Student: This site on a DUF3052 domain-containing protein is mostly loop, mixing acidic side chains, exposed backbone and small hydrophobic patches. How can a nanobody cover the greasy parts without stranding the polar groups?

The target sequence is: MSATTTPLPRKLGLTGEIVFTVRHAPAGFAALLEAEGGTGDAIWQQTMLAPIDVVIAFHTRRDALVAEWPKLTAPLASDGAVWVAWPTHDTDPVTGSPADLSADRARAALEPLGWVPAKSCTIDETWSAARFERRQRPLRPKEAARARRGR

The starting nanobody is: EVQLQASGGGFVQPGGSLRLSCAASGALFRNGVMGWFRQAPGKEREFVSAIAWNPGGRHYYADSVKGRFTISRDNSKNTVYLQMNSLRAEDTATYYCAWDRIFSDTGEYEYWGQGTQVTVSS

Computed backbone of the complex, before any changes:
Amino acid sequence: MSATTTPLPRKLGLTGEIVFTVRHAPAGFAALLEAEGGTGDAIWQQTMLAPIDVVIAFHTRRDALVAEWPKLTAPLASDGAVWVAWPTHDTDPVTGSPADLSADRARAALEPLGWVPAKSCTIDETWSAARFERRQRPLRPKEAARARRGR
Amino acid sequence: EVQLQASGGGFVQPGGSLRLSCAASGALFRNGVMGWFRQAPGKEREFVSAIAWNPGGRHYYADSVKGRFTISRDNSKNTVYLQMNSLRAEDTATYYCAWDRIFSDTGEYEYWGQGTQVTVSS
């Protein structure tokens, strides 16, 4: 559940005329978005037809997330992003089995693939999420040296 | 409440053209989608084309009609058009328009119009 006044669709960037797709949504996700103000002019599509601005993917296991990653990212617009959602508590909410995905595990799995977390949110009391974006081009040597000194 | 009325069907020779219309009455869906589906006798209903109702209006086409059919809309009349060119015998079907909040290329739309018959035959 969102702990602040910002509605979930806005936190997820489902604003304006963007195109988004939701993968493996839990029951009630559409109703949750509507209860929090809806998605306005955003286009919700169920297919992976390119281009897509935002993909929201629910996963409980690291290996499943990694296996699906090429499918999630291939249709993304150049500035598109993937929200990865995982169970807040280490348990698959449908099966009761242990989940092996978390903020740290998603980051560890996706950073080697060139994707970095940019922000996070709580979807509800069951699911947490982070927005993953493509890593920008590698810094040139001079830019990298400057960044290290200014940190 | 949305009501949909499809029209414009008819008999045409192969290679000919027809324009279908779907007029909507009732509440406007700012983030809705108008889809066209068709069903030939003895076959499953299949997706043909769709257009999103948001200002940018994204278009969708089944592979079998891409390049031959064009979907468009006229917001002042709450109407969607399907221009069908280079028609083939296999395009013969009852064509239905449908409306939903979420685009899908399956037949899971909330509102359906009555069909209009398209027959392509020499």

Tutor: It must offer those groups partners in place of the water it displaces. Every structure and binding outcome here is computed, not measured in a lab. Numbering runs sequentially along each chain, with no antibody scheme. Initially, CDR2 lies against the target's Glu17, Asp41, Ile43 and Pro51, while CDR3 pairs with the backbone of its Trp44 and Gln46.

Student: Take Phe29→Pro in CDR1 with Arg58→His and His59→Leu in CDR2. Only Arg58 has steady contacts, resting on the target's Val19 and Pro51 and hydrogen bonding to its backbone from Leu49 to Pro51. Is the prediction a gain, a loss or a wash?

Tutor: A gain, so all three carry forward. The pose shifts, and His58 keeps the packing while hydrogen bonding to the target's Asp53. The binder's Arg30 gains a salt bridge to the target's Asp41, though some CDR2 packing is lost. Better partners for these acids may explain it, but no mutation can take sole credit.

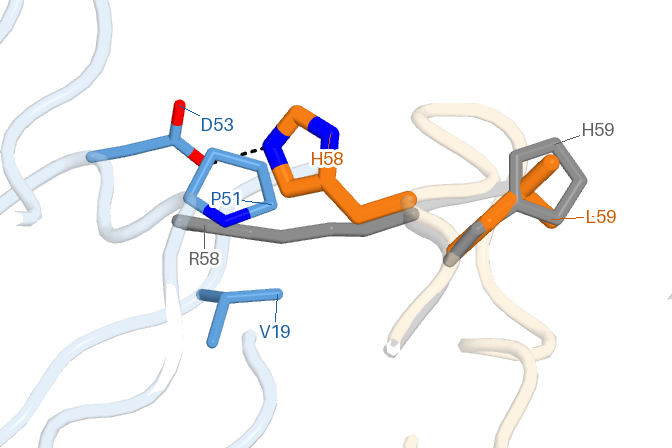
Arg58→His and His59→Leu by the target's Val19, Pro51 and Asp53, with the old binder overlaid on the new pose, old side chains gray, new ones orange and target residues blue. Here and below, any dashes link polar atoms that lie close in one sampled model; the text follows the consensus of the predictions, so the two can differ.

Student: Consider Gly32→Asp in CDR1 with Ile102→Pro and Phe103→Tyr in CDR3. Gly32 grazes the target's Ile43, Ile102 leans on its Gln46, and Phe103 makes that backbone pairing and covers its Gln45. Do they improve predicted binding, or are they a liability?

Tutor: They're a severe liability, leaving no reliable pose. Proline might distort the pairing, but any of the three could be responsible.

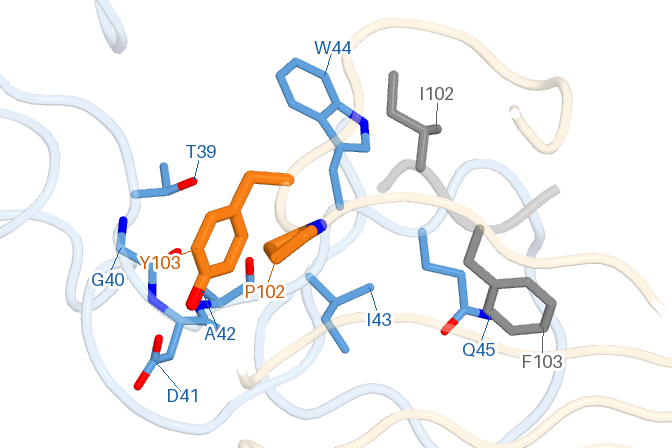
Phe103→Tyr and Ile102→Pro, overlaid on the earlier pose, beside the target's Thr39 through Gln45.

Student: Leu59 only brushes the target's Ala50 and Pro51. If Leu59→Val were built, would it be expected to beat the best design so far?

Tutor: Probably not; they'd be about even, so leucine stays. Valine brushes the same residues, suggesting that little depends on the difference.

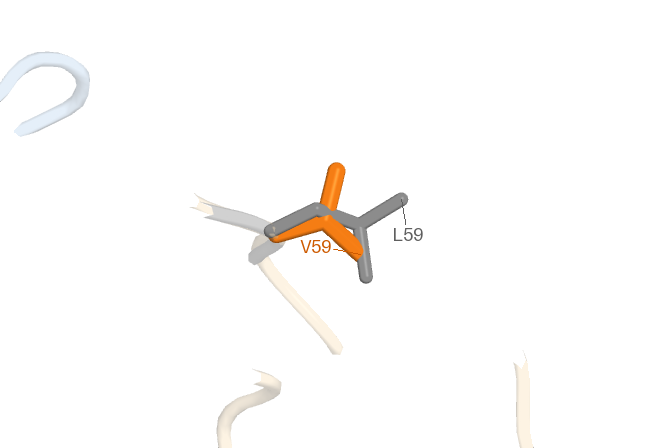
Leu59→Val, with no target residue near enough to draw.

Student: A quick check on Gly32→Met alone, where glycine grazes the target's Ile43: predicted gain, loss or wash?

Tutor: A large loss, with no convincing placement of the nanobody. Perhaps there is no room for a side chain, or the loop needs backbone angles that favor glycine.

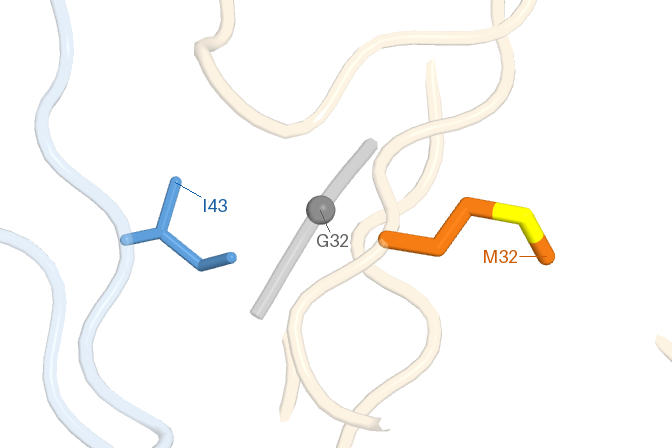
Gly32→Met near the target's Ile43.

Student: Trp53 in CDR2 also lightly touches the target's Ile43. Does Trp53→Ile help modelled binding or hurt it?

Tutor: It hurts. Isoleucine keeps that touch, but the binder's Arg30 stops packing against the target's Asp41. The large ring may support the neighboring loop.

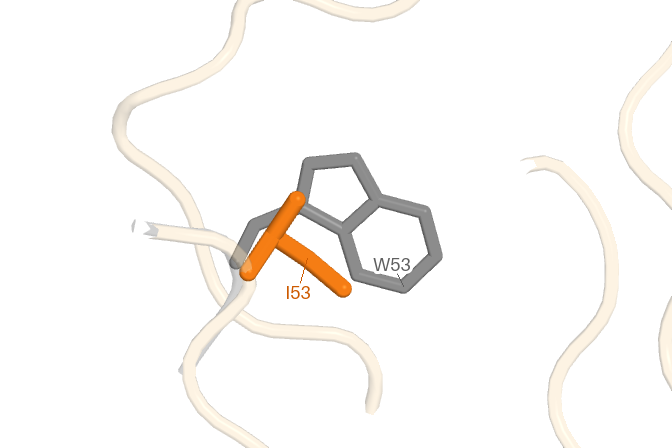
Trp53→Ile, with no target residue within drawing range.

Student: Now Arg30→Gly, Ala52→Val and Ser104→Asp, one in each CDR. Arg30 pairs with the target's Asp41, Ala52 skims its Val19 and Ile43, and Ser104 skims its Gln46 and Thr47. Would this design be predicted to bind better?

Tutor: No, it would probably fall far short, and its pose is uncertain. Removing the salt bridge is one suspect and crowding by valine another, but their effects can't be separated.

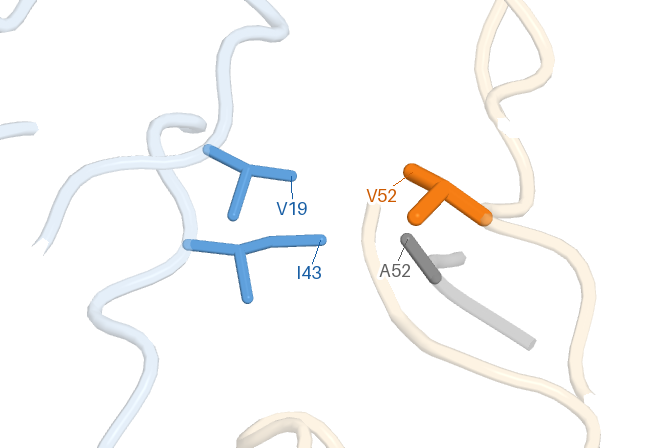
Ala52→Val beside the target's Val19 and Ile43.

Student: What about Asn31→His in CDR1 with Pro55→Arg and Gly56→His in CDR2? Asn31 rests on the target's Asp41, and Pro55 on its Glu17, which Gly56 just reaches. Computed gain, loss or wash?

Tutor: A large loss. His31 keeps its contact, Arg55 and His56 both hydrogen bond with the target's Glu17, and the binder's Val33 meets the target's Ile43. However, the binder's Asn54 loses its hydrogen bonds to the target's Ile18 and Asp41 backbone, and His58 loses its bond to the target's Asp53. The new contacts seem to displace more valuable ones.

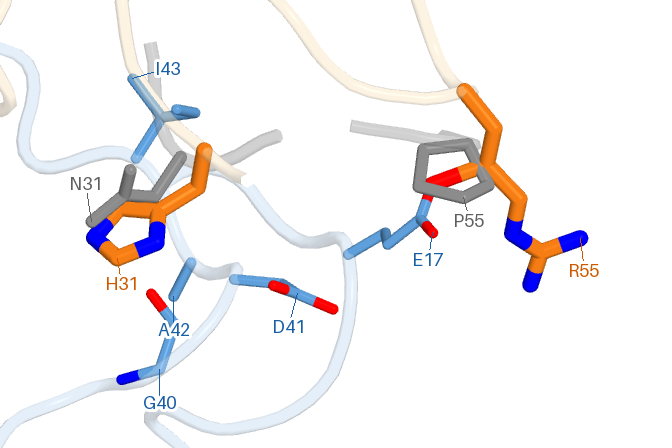
Asn31→His and Pro55→Arg with the target's Glu17 and Gly40 through Ile43.

Student: Asp105 in CDR3 sits against the target's Thr47. Is Asp105→Gly predicted to be an improvement or a liability?

Tutor: A serious liability. Glycine hardly reaches that threonine, and it may also loosen the loop that pairs with the target's backbone.

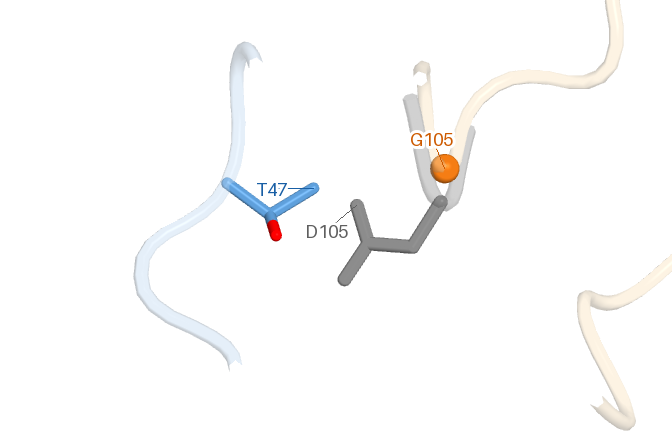
Asp105→Gly next to the target's Thr47.

Student: Suppose a design has Arg30→Lys, Asn54→Ile and Arg101→Leu. Arg30 has its salt bridge, Asn54 has its backbone partners and touches the target's Glu17 and Ile43, and Arg101 in CDR3 grazes the target's Ile43 and Trp44. Would you expect it to beat the best design so far?

Tutor: No, it would likely fall far behind, as no dependable pose emerges. Isoleucine cannot make asparagine's side-chain hydrogen bonds, a plausible cause that this combination doesn't isolate.

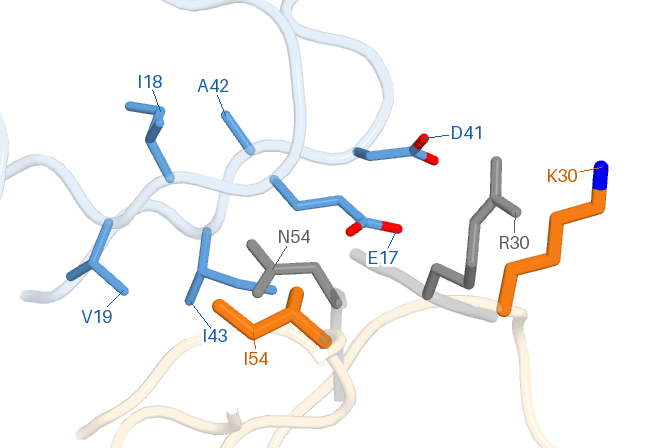
Asn54→Ile and Arg30→Lys by the target's Glu17 through Val19 and Asp41 through Ile43.

Student: Then Arg30→His, Leu59→Met and Arg101→Trp, replacing the partner of the target's Asp41 and two residues at the fringe of the interface. Gain, loss or wash in the prediction?

Tutor: A large loss, again without a trustworthy pose. Histidine is shorter than arginine and mostly neutral, so it probably can't keep the salt bridge, though the other mutations may contribute.

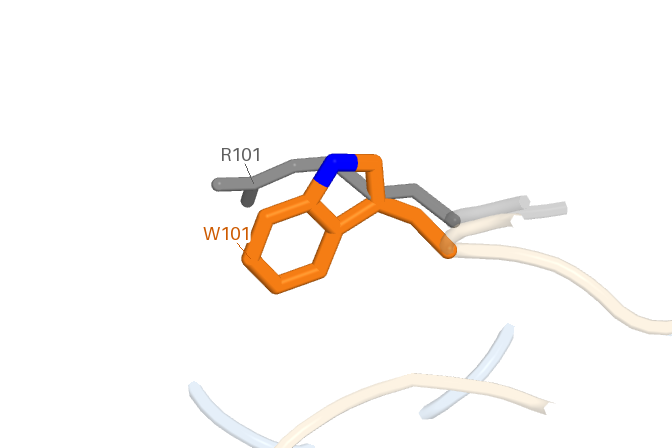
Arg101→Trp overlaid on the earlier pose, with no target residue close enough to show.

Student: Does Gly32→Tyr, at that glancing contact with the target's Ile43, raise predicted binding or lower it?

Tutor: It lowers it sharply, and the nanobody finds no clear position. As with methionine, either bulk or lost backbone freedom could be the cause.

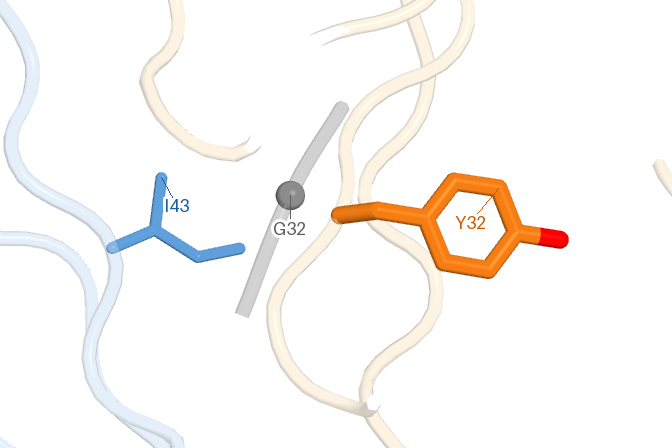
Gly32→Tyr overlaid on the earlier pose near the target's Ile43.

Student: Pro55 lies against the target's Glu17. If Pro55→Ala were built, would its predicted binding beat the best design so far?

Tutor: Most likely, yes, and it carries forward. Ala55 keeps the packing and adds a backbone hydrogen bond to that glutamate, while the binder's Val33 settles on the target's Ile43. Replacing proline frees a backbone NH, which probably helps. Arg55 gains such a bond too, but in a design that loses others.

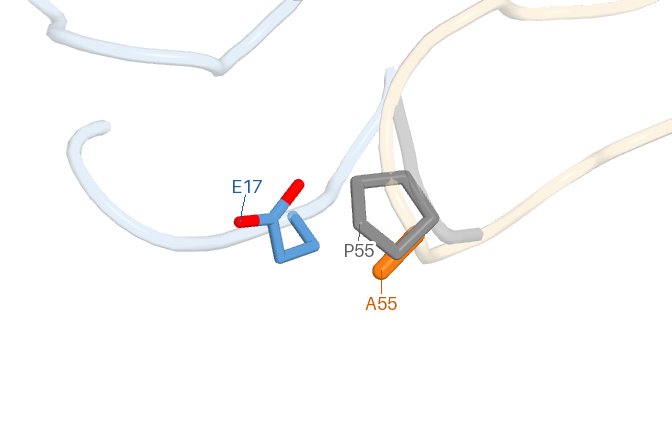
Pro55→Ala beside the target's Glu17.

Student: Next door, Gly56 scarcely touches the target's Glu17. Is Gly56→Ser a modelled gain, loss or wash?

Tutor: A gain, and it's kept. Serine lightly touches the target's Glu17, Ile18, Val19 and Asp53, but such faint contacts don't clearly explain the improvement.

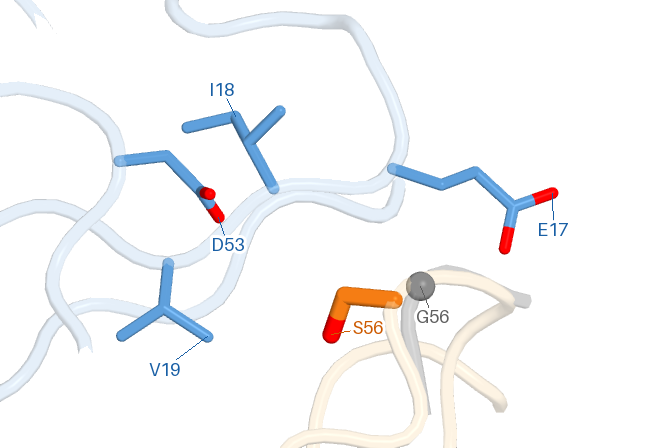
Gly56→Ser among the target's Glu17, Ile18, Val19 and Asp53.

Student: Asn54 hydrogen bonds to the backbone of the target's Ile18 and Asp41. Does Asn54→Phe improve expected binding, or is it a liability?

Tutor: It's a major liability. Phenylalanine makes no lasting contact, and the binder also loses the Ala55 hydrogen bond and Val33 packing. The ring is probably too large and nonpolar for this spot.

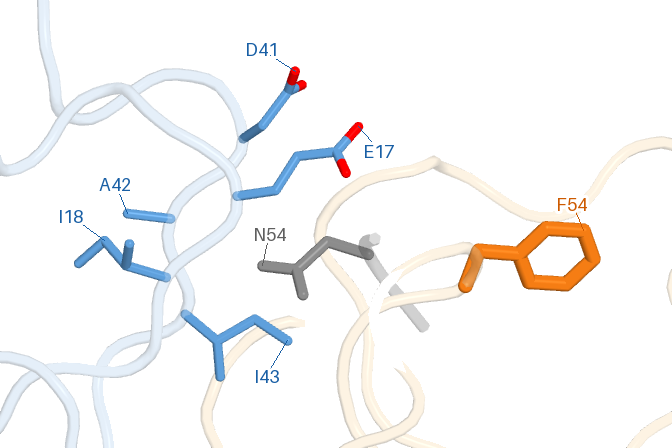
Asn54→Phe with the target's Glu17, Ile18 and Asp41 through Ile43.

Student: Would Gly32→Pro, replacing the glycine that skims the target's Ile43, be predicted to outdo the best design so far?

Tutor: No, it would probably fall far short. Proline keeps the light contact and the binder's Asn31 gains a hydrogen bond to the target's Asp41. But the binder's Arg30 loses its packing there, along with a salt bridge it otherwise makes to the target's Glu17. With every replacement faring badly, CDR1's shape seems to depend on glycine.

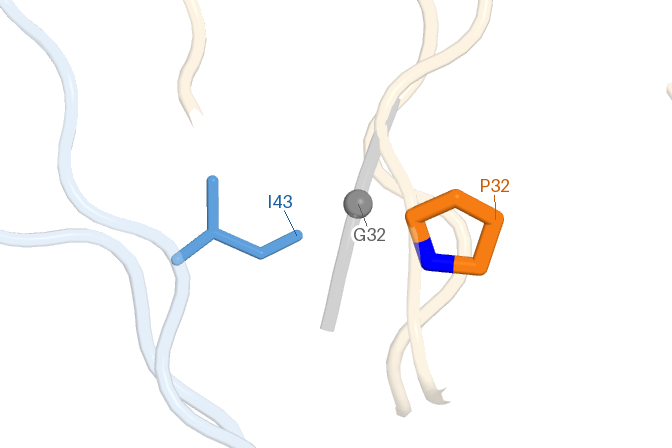
Gly32→Pro near the target's Ile43.

Student: Asn54→Gln lengthens the side chain that bonds to the target's Ile18 and Asp41 backbone. Predicted gain, loss or wash?

Tutor: A large loss. Glutamine keeps those bonds, yet the binder's Arg30 loses its salt bridge and packing with the target's Asp41, and Ala55 no longer rests on the target's Glu17. The extra methylene may push its neighbors out of place, so length appears to matter as well as chemistry.

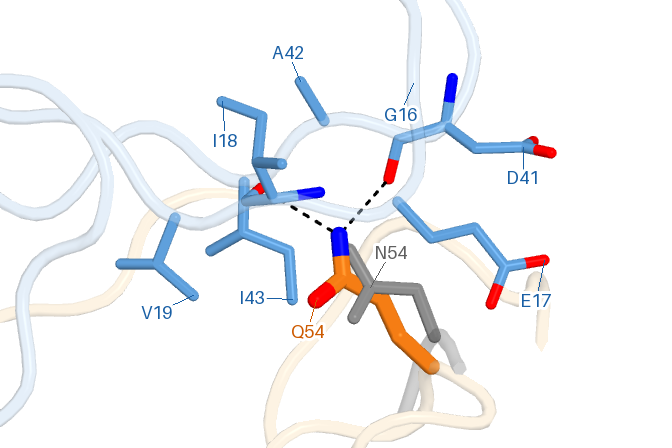
Asn54→Gln by the target's Gly16 through Val19 and Asp41 through Ile43.

Student: His58 lies against the target's Val19, Pro51 and Asp53, hydrogen bonding to the aspartate. Does His58→Arg help or hinder computed binding?

Tutor: It hinders it badly. Arginine forms a salt bridge with that aspartate but no longer packs against it. A compact ring may fit better than a long, flexible charge, which also suggests that histidine contributes to the first design's gain.

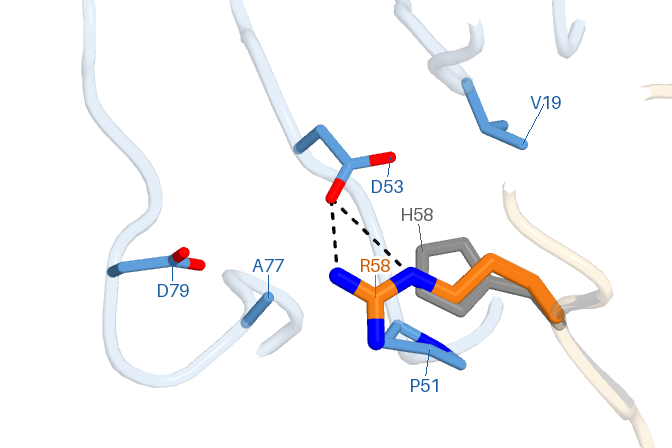
His58→Arg with the target's Val19, Pro51, Asp53, Ala77 and Asp79.

Student: Which design comes out best overall?

Tutor: The one carrying Phe29→Pro, Pro55→Ala, Gly56→Ser, Arg58→His and His59→Leu. It is predicted to bind far better than the start, with a confidently modelled interface.

Its sequence is: EVQLQASGGGFVQPGGSLRLSCAASGALPRNGVMGWFRQAPGKEREFVSAIAWNASGHLYYADSVKGRFTISRDNSKNTVYLQMNSLRAEDTATYYCAWDRIFSDTGEYEYWGQGTQVTVSS

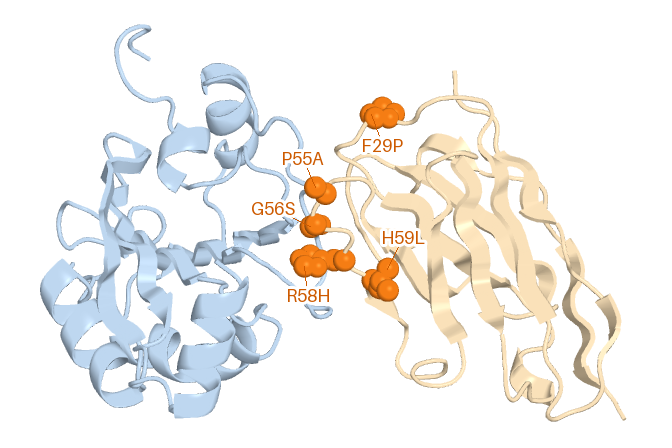
The whole final complex, with the target pale blue, the binder pale orange and side chains that differ from the start as orange spheres.

Student: So what does this target want from a binder?

Tutor: The predictions favor well-fitted partners for its acids: the binder's Arg30 for the target's Glu17 and Asp41, the Ala55 backbone for that same glutamate, and His58 for the target's Asp53. They favor a short amide at binder position 54 to bridge the target's backbone, and serine over glycine at 56.

Alongside, the binder's Phe103 pairs with the target's Trp44 and Gln46 backbone, flanked by Ile102, and Asp105 rests on the target's Thr47. The framework aromatics Phe47 and Tyr60 cover the target's Leu49, though no mutation tests them.

The predictions argue against replacing the binder's Gly32, enlarging Asn54, trimming Trp53 or Asp105, or restoring arginine at 58. Judge any new hydrogen bond or salt bridge here by the contacts that are lost with it.